# Substitutions in a minibinder against a tail fiber assembly protein

The target is a tail fiber assembly protein from Enterobacterales.

Target sequence: MYFFSATTSNFYPEILKPDYDKSHTWPDDAIQVSEDIYLEYSAMPPDGKERGADKHGYPAWVNLAPPTPEQLKATAEKKKLQLRATADQEIEWRQDAVDERIASDDEIADLAAWKKYRVLLMRVDTTSLDWPEPPK

Starting binder sequence: MTMPDKAEMLLKMLIDAKSDSPAAKKSKENLEKIIAELKKPDYDVELAVGLFDKVIELIKGKELFRDLLHSTKPAKDILVKENS

Nothing here is measured experimentally: both the structures and the binding effects are computational predictions.

## Variant 1: K to W at position 12, D to M at position 67

The starting binder is our first reference. Its K12 forms a salt bridge with target E35, while its D67 pairs with target R51, packs against F11 and hydrogen-bonds to the F11 backbone. Is replacing both charges with hydrophobic residues affinity-enhancing, affinity-reducing or affinity-neutral?

Prediction: Affinity-reducing, so the reference stays.

The variant cannot be placed reliably on the target. Losing those polar partnerships is a plausible cause, though neither substitution can be blamed individually.

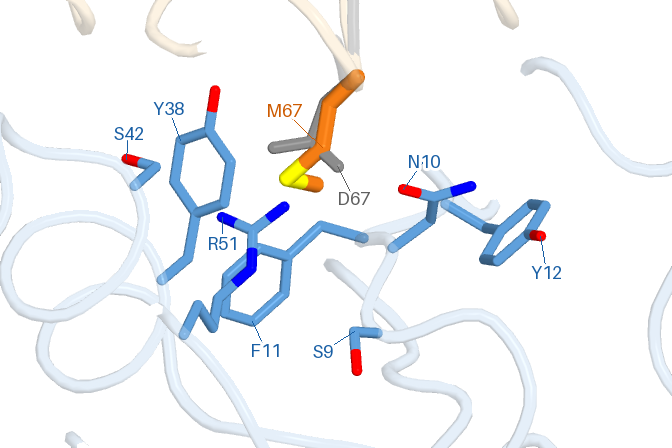
D to M at position 67, overlaid on the reference pose, with the old side chain gray, the new one orange and target S9, N10, F11, Y12 and R51 among the blue residues. Each close-up shows one of several predicted models, with close polar atoms joined by dashes; the text counts only contacts that most of the models share.

## Variant 2: M to S at position 1

The binder's M1 sits in its N-terminal loop, against target I15. What's the verdict on a small, polar serine here?

Prediction: Strongly favourable. Binding improves greatly, and this becomes the reference.

S1 still touches target I15. Elsewhere, binder R66 gains packing against target S9, and binder H70 gains a hydrogen bond to target Y20. The binder may settle differently, since the local contact alone doesn't explain the gain.

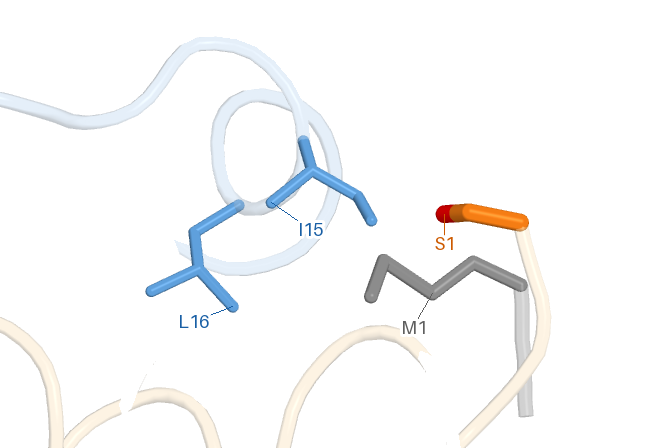
M to S at position 1, beside target I15 and L16.

## Variant 3: K to Y at position 12, D to W at position 67, I to W at position 78

Binder K12 and D67 pair with target E35 and R51, and binder I78, in helix 4, rests against target D19 and K22. Do three aromatic replacements favour or disfavour binding?

Prediction: They strongly disfavour binding.

No dependable binding pose emerges. As in variant 1, both salt-bridging residues are gone, and the added bulk may compound the problem.

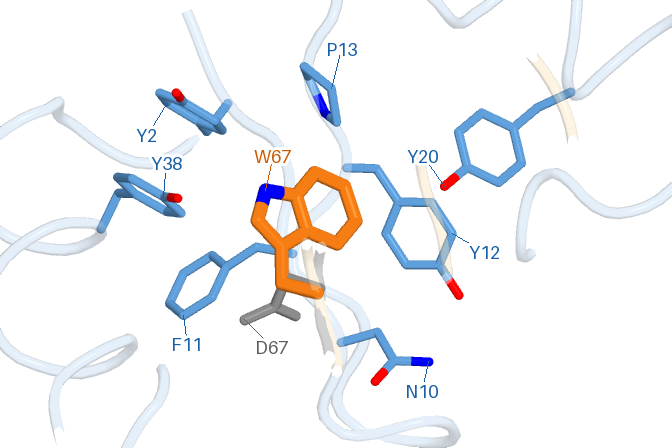
D to W at position 67, overlaid on the reference pose near target N10, F11, Y12 and P13.

## Variant 4: L to E at position 64

L64, in a binder loop, packs against target M44. With glutamate here, is the binder worse than the reference?

Prediction: Yes, it binds worse.

E64 finds no lasting partner, and binder H70 loses its packing with target Y12 and a hydrogen bond to Y20. A carboxylate, which prefers water, is probably a poor match for methionine's greasy side chain.

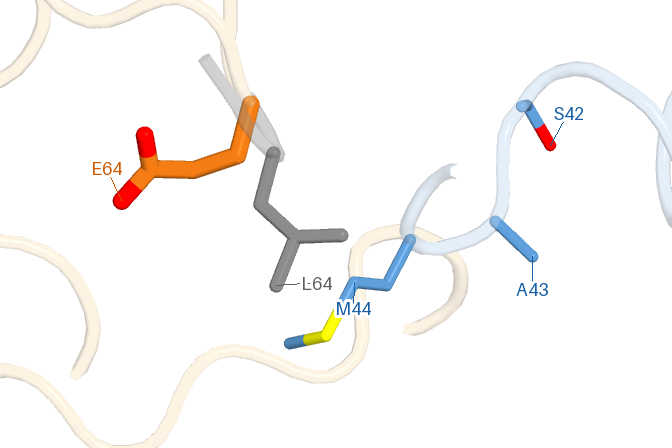
L to E at position 64, near target S42, A43 and M44.

## Variant 5: L to W at position 64

Tryptophan replaces the same leucine against target M44. In what direction, if any, does this move binding?

Prediction: Sharply downward.

W64 reaches target A43, M44 and P45, but binder R66 and H70 lose contacts with target S9, Y12 and Y20. Accommodating the large ring may shift neighbouring helix 4. Size appears to matter here as well as hydrophobicity.

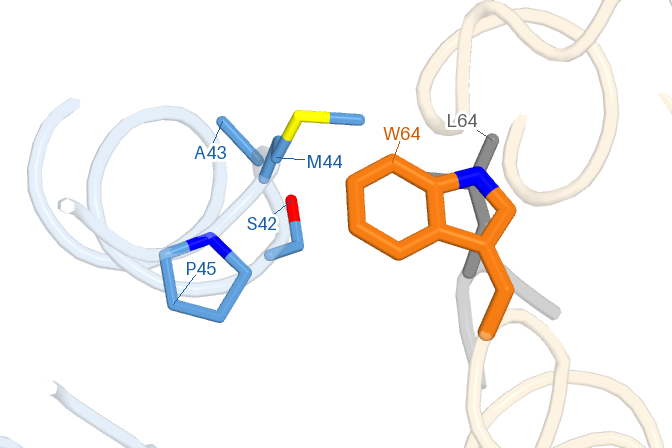
L to W at position 64, with target S42, A43, M44 and P45.

## Variant 6: M to V at position 9, H to N at position 70

Binder M9, in helix 1, lies against target P13 and I15. Binder H70 packs against target N10, Y12 and Y20, hydrogen-bonding to N10 and Y20. How do two smaller residues affect recognition of the target?

Prediction: Recognition improves, and both substitutions enter the reference.

V9 keeps the same partners, while N70 retains only a backbone hydrogen bond to target Y20. Binder K6, D16 and D67 gain contacts with target I15, Y38 and N10, respectively. Trimming may let these neighbours fit better, but the two effects aren't separated.

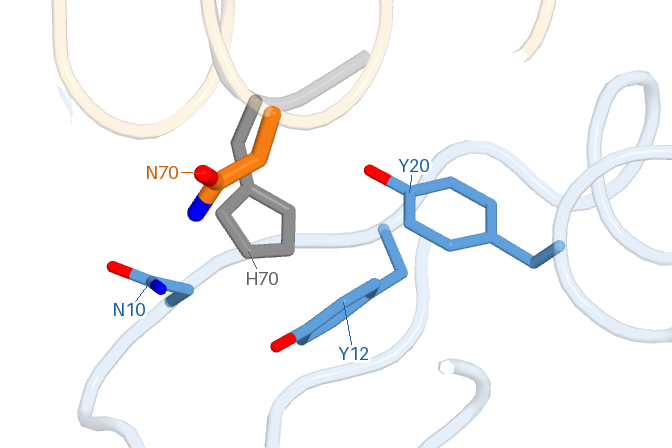
H to N at position 70, with target N10, Y12 and Y20.

## Variant 7: I to T at position 78

The binder's hydrophobic I78 lies against charged target residues D19 and K22. Does threonine count as affinity-enhancing, affinity-reducing or affinity-neutral?

Prediction: Affinity-enhancing, giving a new reference.

T78 exchanges that packing for a hydrogen bond to target D19. Its smaller size, its hydroxyl or both may suit this polar patch.

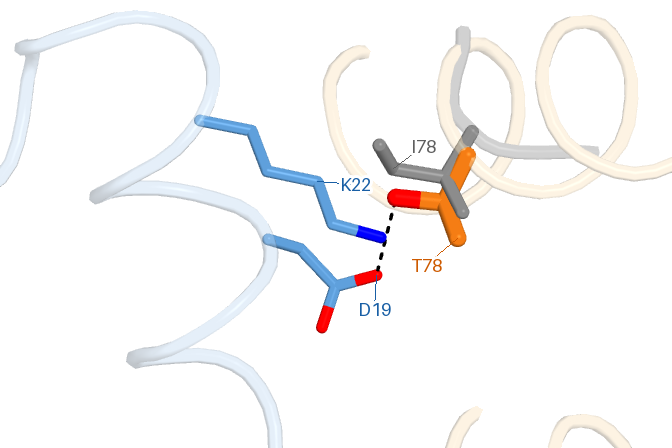
I to T at position 78, beside target D19 and K22.

## Variant 8: D to W at position 16, T to K at position 78

Binder D16, in helix 1, hydrogen-bonds to target Y38 and touches L39, close to the like-charged E35. Binder T78 hydrogen-bonds to target D19. What's the verdict on replacing both?

Prediction: Unfavourable, with much weaker binding.

W16 packs against target Y2, E35, Y38 and L39. K78 forms a salt bridge with target D19 but approaches the positive K22, which loses its salt bridge to binder E82. Crowding or repulsion could outweigh the new contacts.

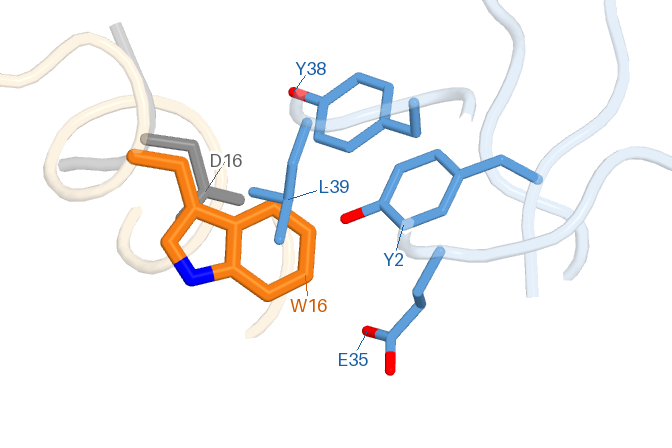
D to W at position 16, among target Y2, E35, Y38 and L39.

## Variant 9: V to L at position 9, N to G at position 70, P to D at position 74

Binder V9 touches target P13 and I15. In helix 4, N70 and P74 both contact target Y20, and P74 also meets target D19. Does this trio favour or disfavour binding?

Prediction: It disfavours binding by a wide margin.

L9 additionally reaches target L16, G70 only grazes target Y20, and D74 puts a negative charge beside target D19. Repulsion and glycine's tendency to loosen helices are both plausible causes.

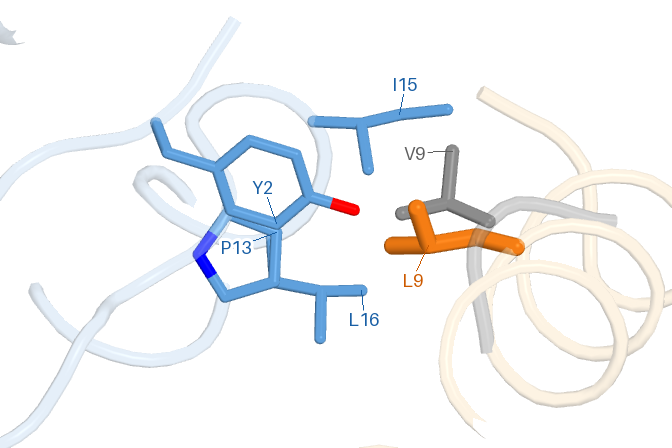
V to L at position 9, with target Y2, P13, I15 and L16.

## Variant 10: V to M at position 9

Binder V9, against target P13 and I15, reverts to methionine. Is this a worse binder than the reference?

Prediction: No, it binds about the same, and the reference keeps valine.

M9 adds contact with target Y2, while binder D16 loses its hydrogen bond to target Y38. The tie hints that position 70 matters more to the gain in variant 6.

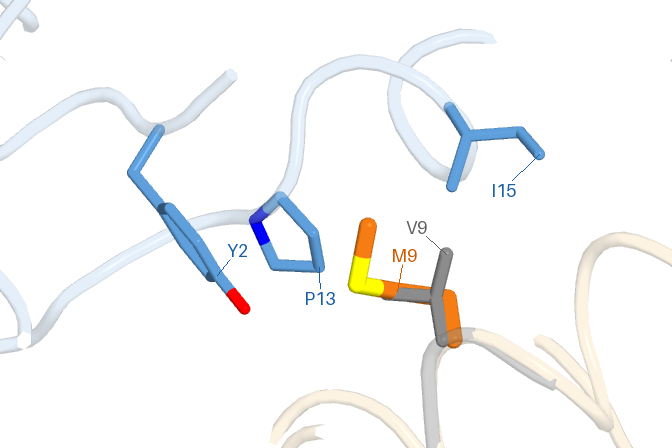
V to M at position 9, near target Y2, P13 and I15.

## Variant 11: V to M at position 9, P to F at position 74, T to V at position 78

Binder V9 meets target P13 and I15, P74 rests on target D19 and Y20, and T78 hydrogen-bonds to that same D19. Which way, if any, do these substitutions move binding?

Prediction: Upward. All three join the reference.

F74 covers target L16, D19 and Y20, V78 packs against target D19, and M9 reaches target Y2. Binder E63 and L64 also gain contacts with target M44 and A43.

Methionine alone changes little, so the gain probably involves positions 74 or 78. Phenylalanine offers more hydrophobic surface and removes a proline that may strain the helix, while valine preserves threonine's compact shape.

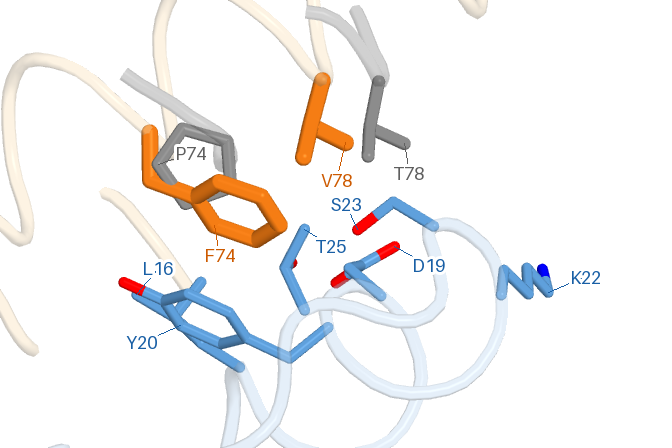
P to F at position 74 and T to V at position 78, near target L16, D19, Y20 and K22.

## Variant 12: M to A at position 9

Binder M9 now spans target Y2, P13 and I15. What does cutting it back to alanine do to recognition?

Prediction: Recognition looks essentially the same, and the reference stands.

A9 only brushes target I15, and binder F74 loses contact with target L16. Neither that contact nor methionine's packing seems essential.

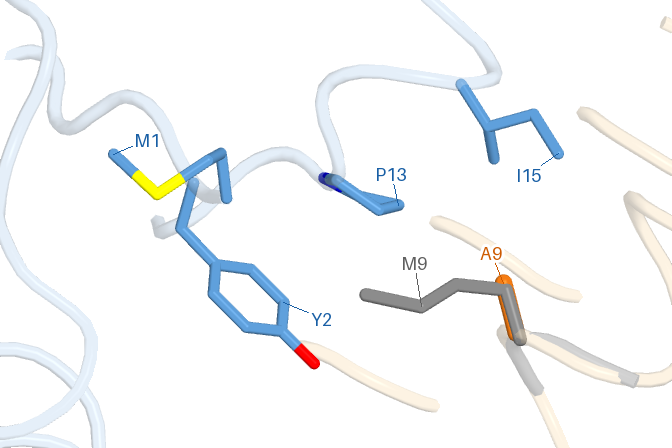
M to A at position 9, with target M1, Y2, P13 and I15.

## Variant 13: D to S at position 16

Binder D16 touches target L39 and sits near the negative E35. Is serine affinity-enhancing, affinity-reducing or affinity-neutral?

Prediction: Affinity-neutral, so aspartate stays.

S16 makes only marginal contact with target Y38 and L39. Relief from repulsion may offset the lost packing, or both may simply be minor.

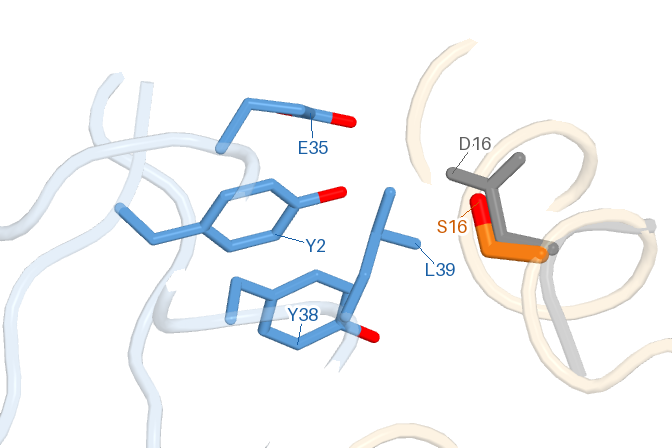
D to S at position 16, near target Y2, E35, Y38 and L39.

## Variant 14: V to Y at position 78

Binder V78 packs against target D19. What's the verdict on tyrosine?

Prediction: Unfavourable, with weaker binding.

Y78 keeps that packing and adds a hydrogen bond to target D19, while binder F74 loses touch with target L16. Threonine also hydrogen-bonds to D19, so the ring's bulk is the likelier problem.

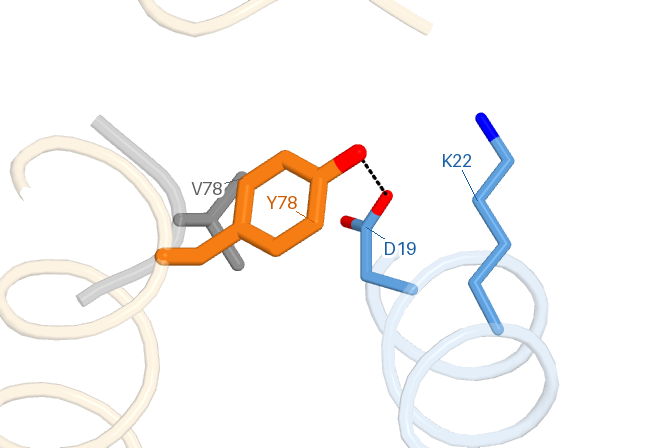
V to Y at position 78, beside target D19 and K22.

## Variant 15: E to M at position 63

Binder loop residue E63 lies against target M44. Does an uncharged methionine favour or disfavour binding?

Prediction: It does neither, and the reference is unchanged.

M63 touches both M44 and P45 on the target, but the extra packing apparently adds little.

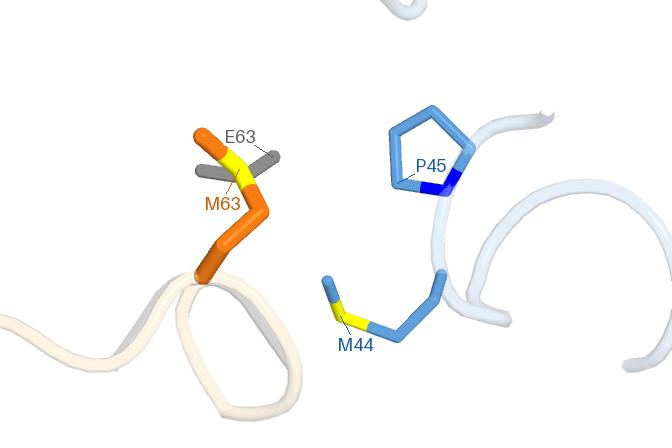
E to M at position 63, with target M44 and P45.

## Variant 16: M to A at position 9, K to E at position 26

Binder M9 contacts target Y2, P13 and I15, whereas K26, in binder helix 2, has no consistent target partner. Does changing both make a worse binder than the reference?

Prediction: No, it binds about the same. Neither substitution is kept.

A9 again just grazes target I15, and E26 finds no steady partner. The charge reversal probably falls outside the interface.

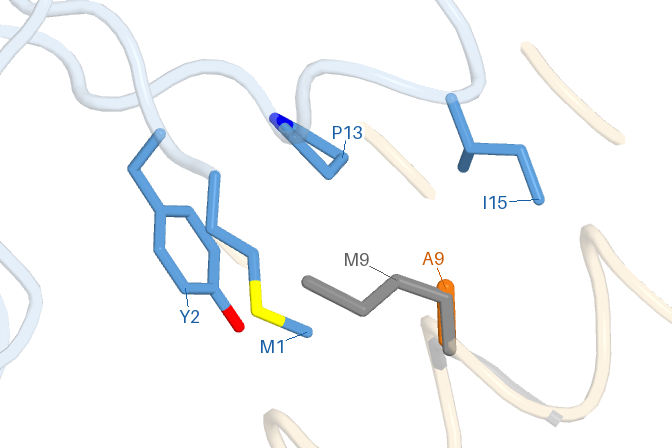
M to A at position 9, near target M1, Y2, P13 and I15.

## Variant 17: E to K at position 63

Lysine reverses the charge of binder E63, next to target M44. In what direction, if any, does binding move?

Prediction: No direction; it stays put, as does the reference.

K63 packs against target M44 and P45. Negative, neutral and positive side chains fare alike, suggesting that charge matters little here.

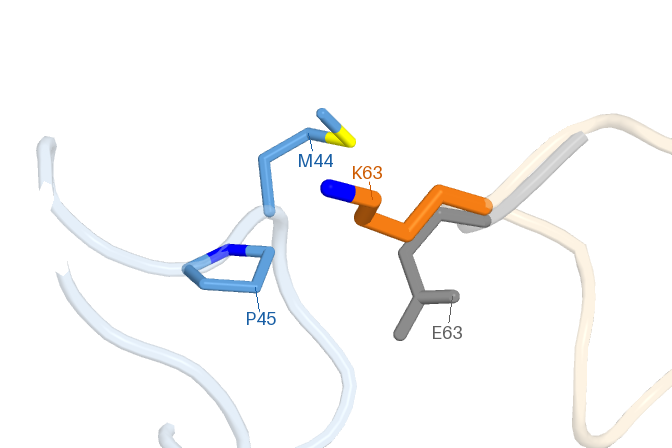
E to K at position 63, beside target M44 and P45.

## The final design

The best design overall is variant 11, predicted to bind far better than the start. It carries M to S at position 1, H to N at position 70, P to F at position 74 and I to V at position 78. Position 9 is back to its original methionine.

Final binder sequence: STMPDKAEMLLKMLIDAKSDSPAAKKSKENLEKIIAELKKPDYDVELAVGLFDKVIELIKGKELFRDLLNSTKFAKDVLVKENS

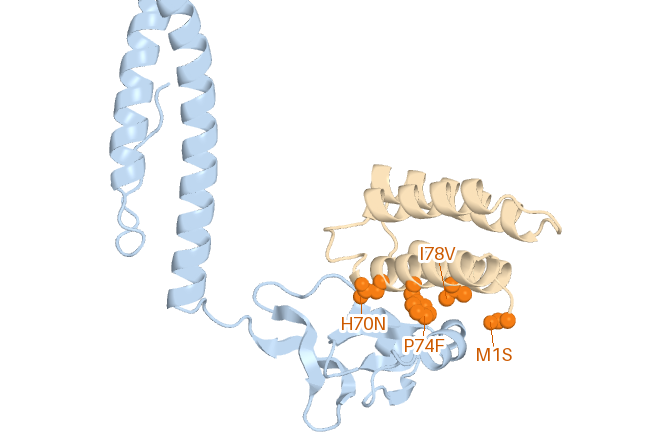
The final complex, with the target pale blue, the binder pale orange and side chains that differ from the start as orange spheres.

## What this target wants from a binder

The modelled interface rests on binder helices 1 and 4 and the loop before helix 4. Binder R66 and D67 hydrogen-bond along target T8 to F11, while binder K6, K12 and D67 form salt bridges with target D19, E35 and R51, respectively. The predictions favour keeping K12 and D67, although these are only ever replaced together.

They also favour serine at binder position 1, a medium-sized hydrophobic leucine at 64 and a compact threonine or valine at 78. Asparagine at 70 and phenylalanine at 74 are favoured within combinations. Binder positions 9 and 63 tolerate varied side chains, and 16 accepts serine.

The predictions argue against glutamate or tryptophan at 64 and large rings at 78. With less certainty, because they appear only in combinations, tryptophan at 16, glycine at 70, aspartate at 74 and lysine at 78 are also best avoided. On this surface, a side chain that touches more of the target often brings no predicted gain.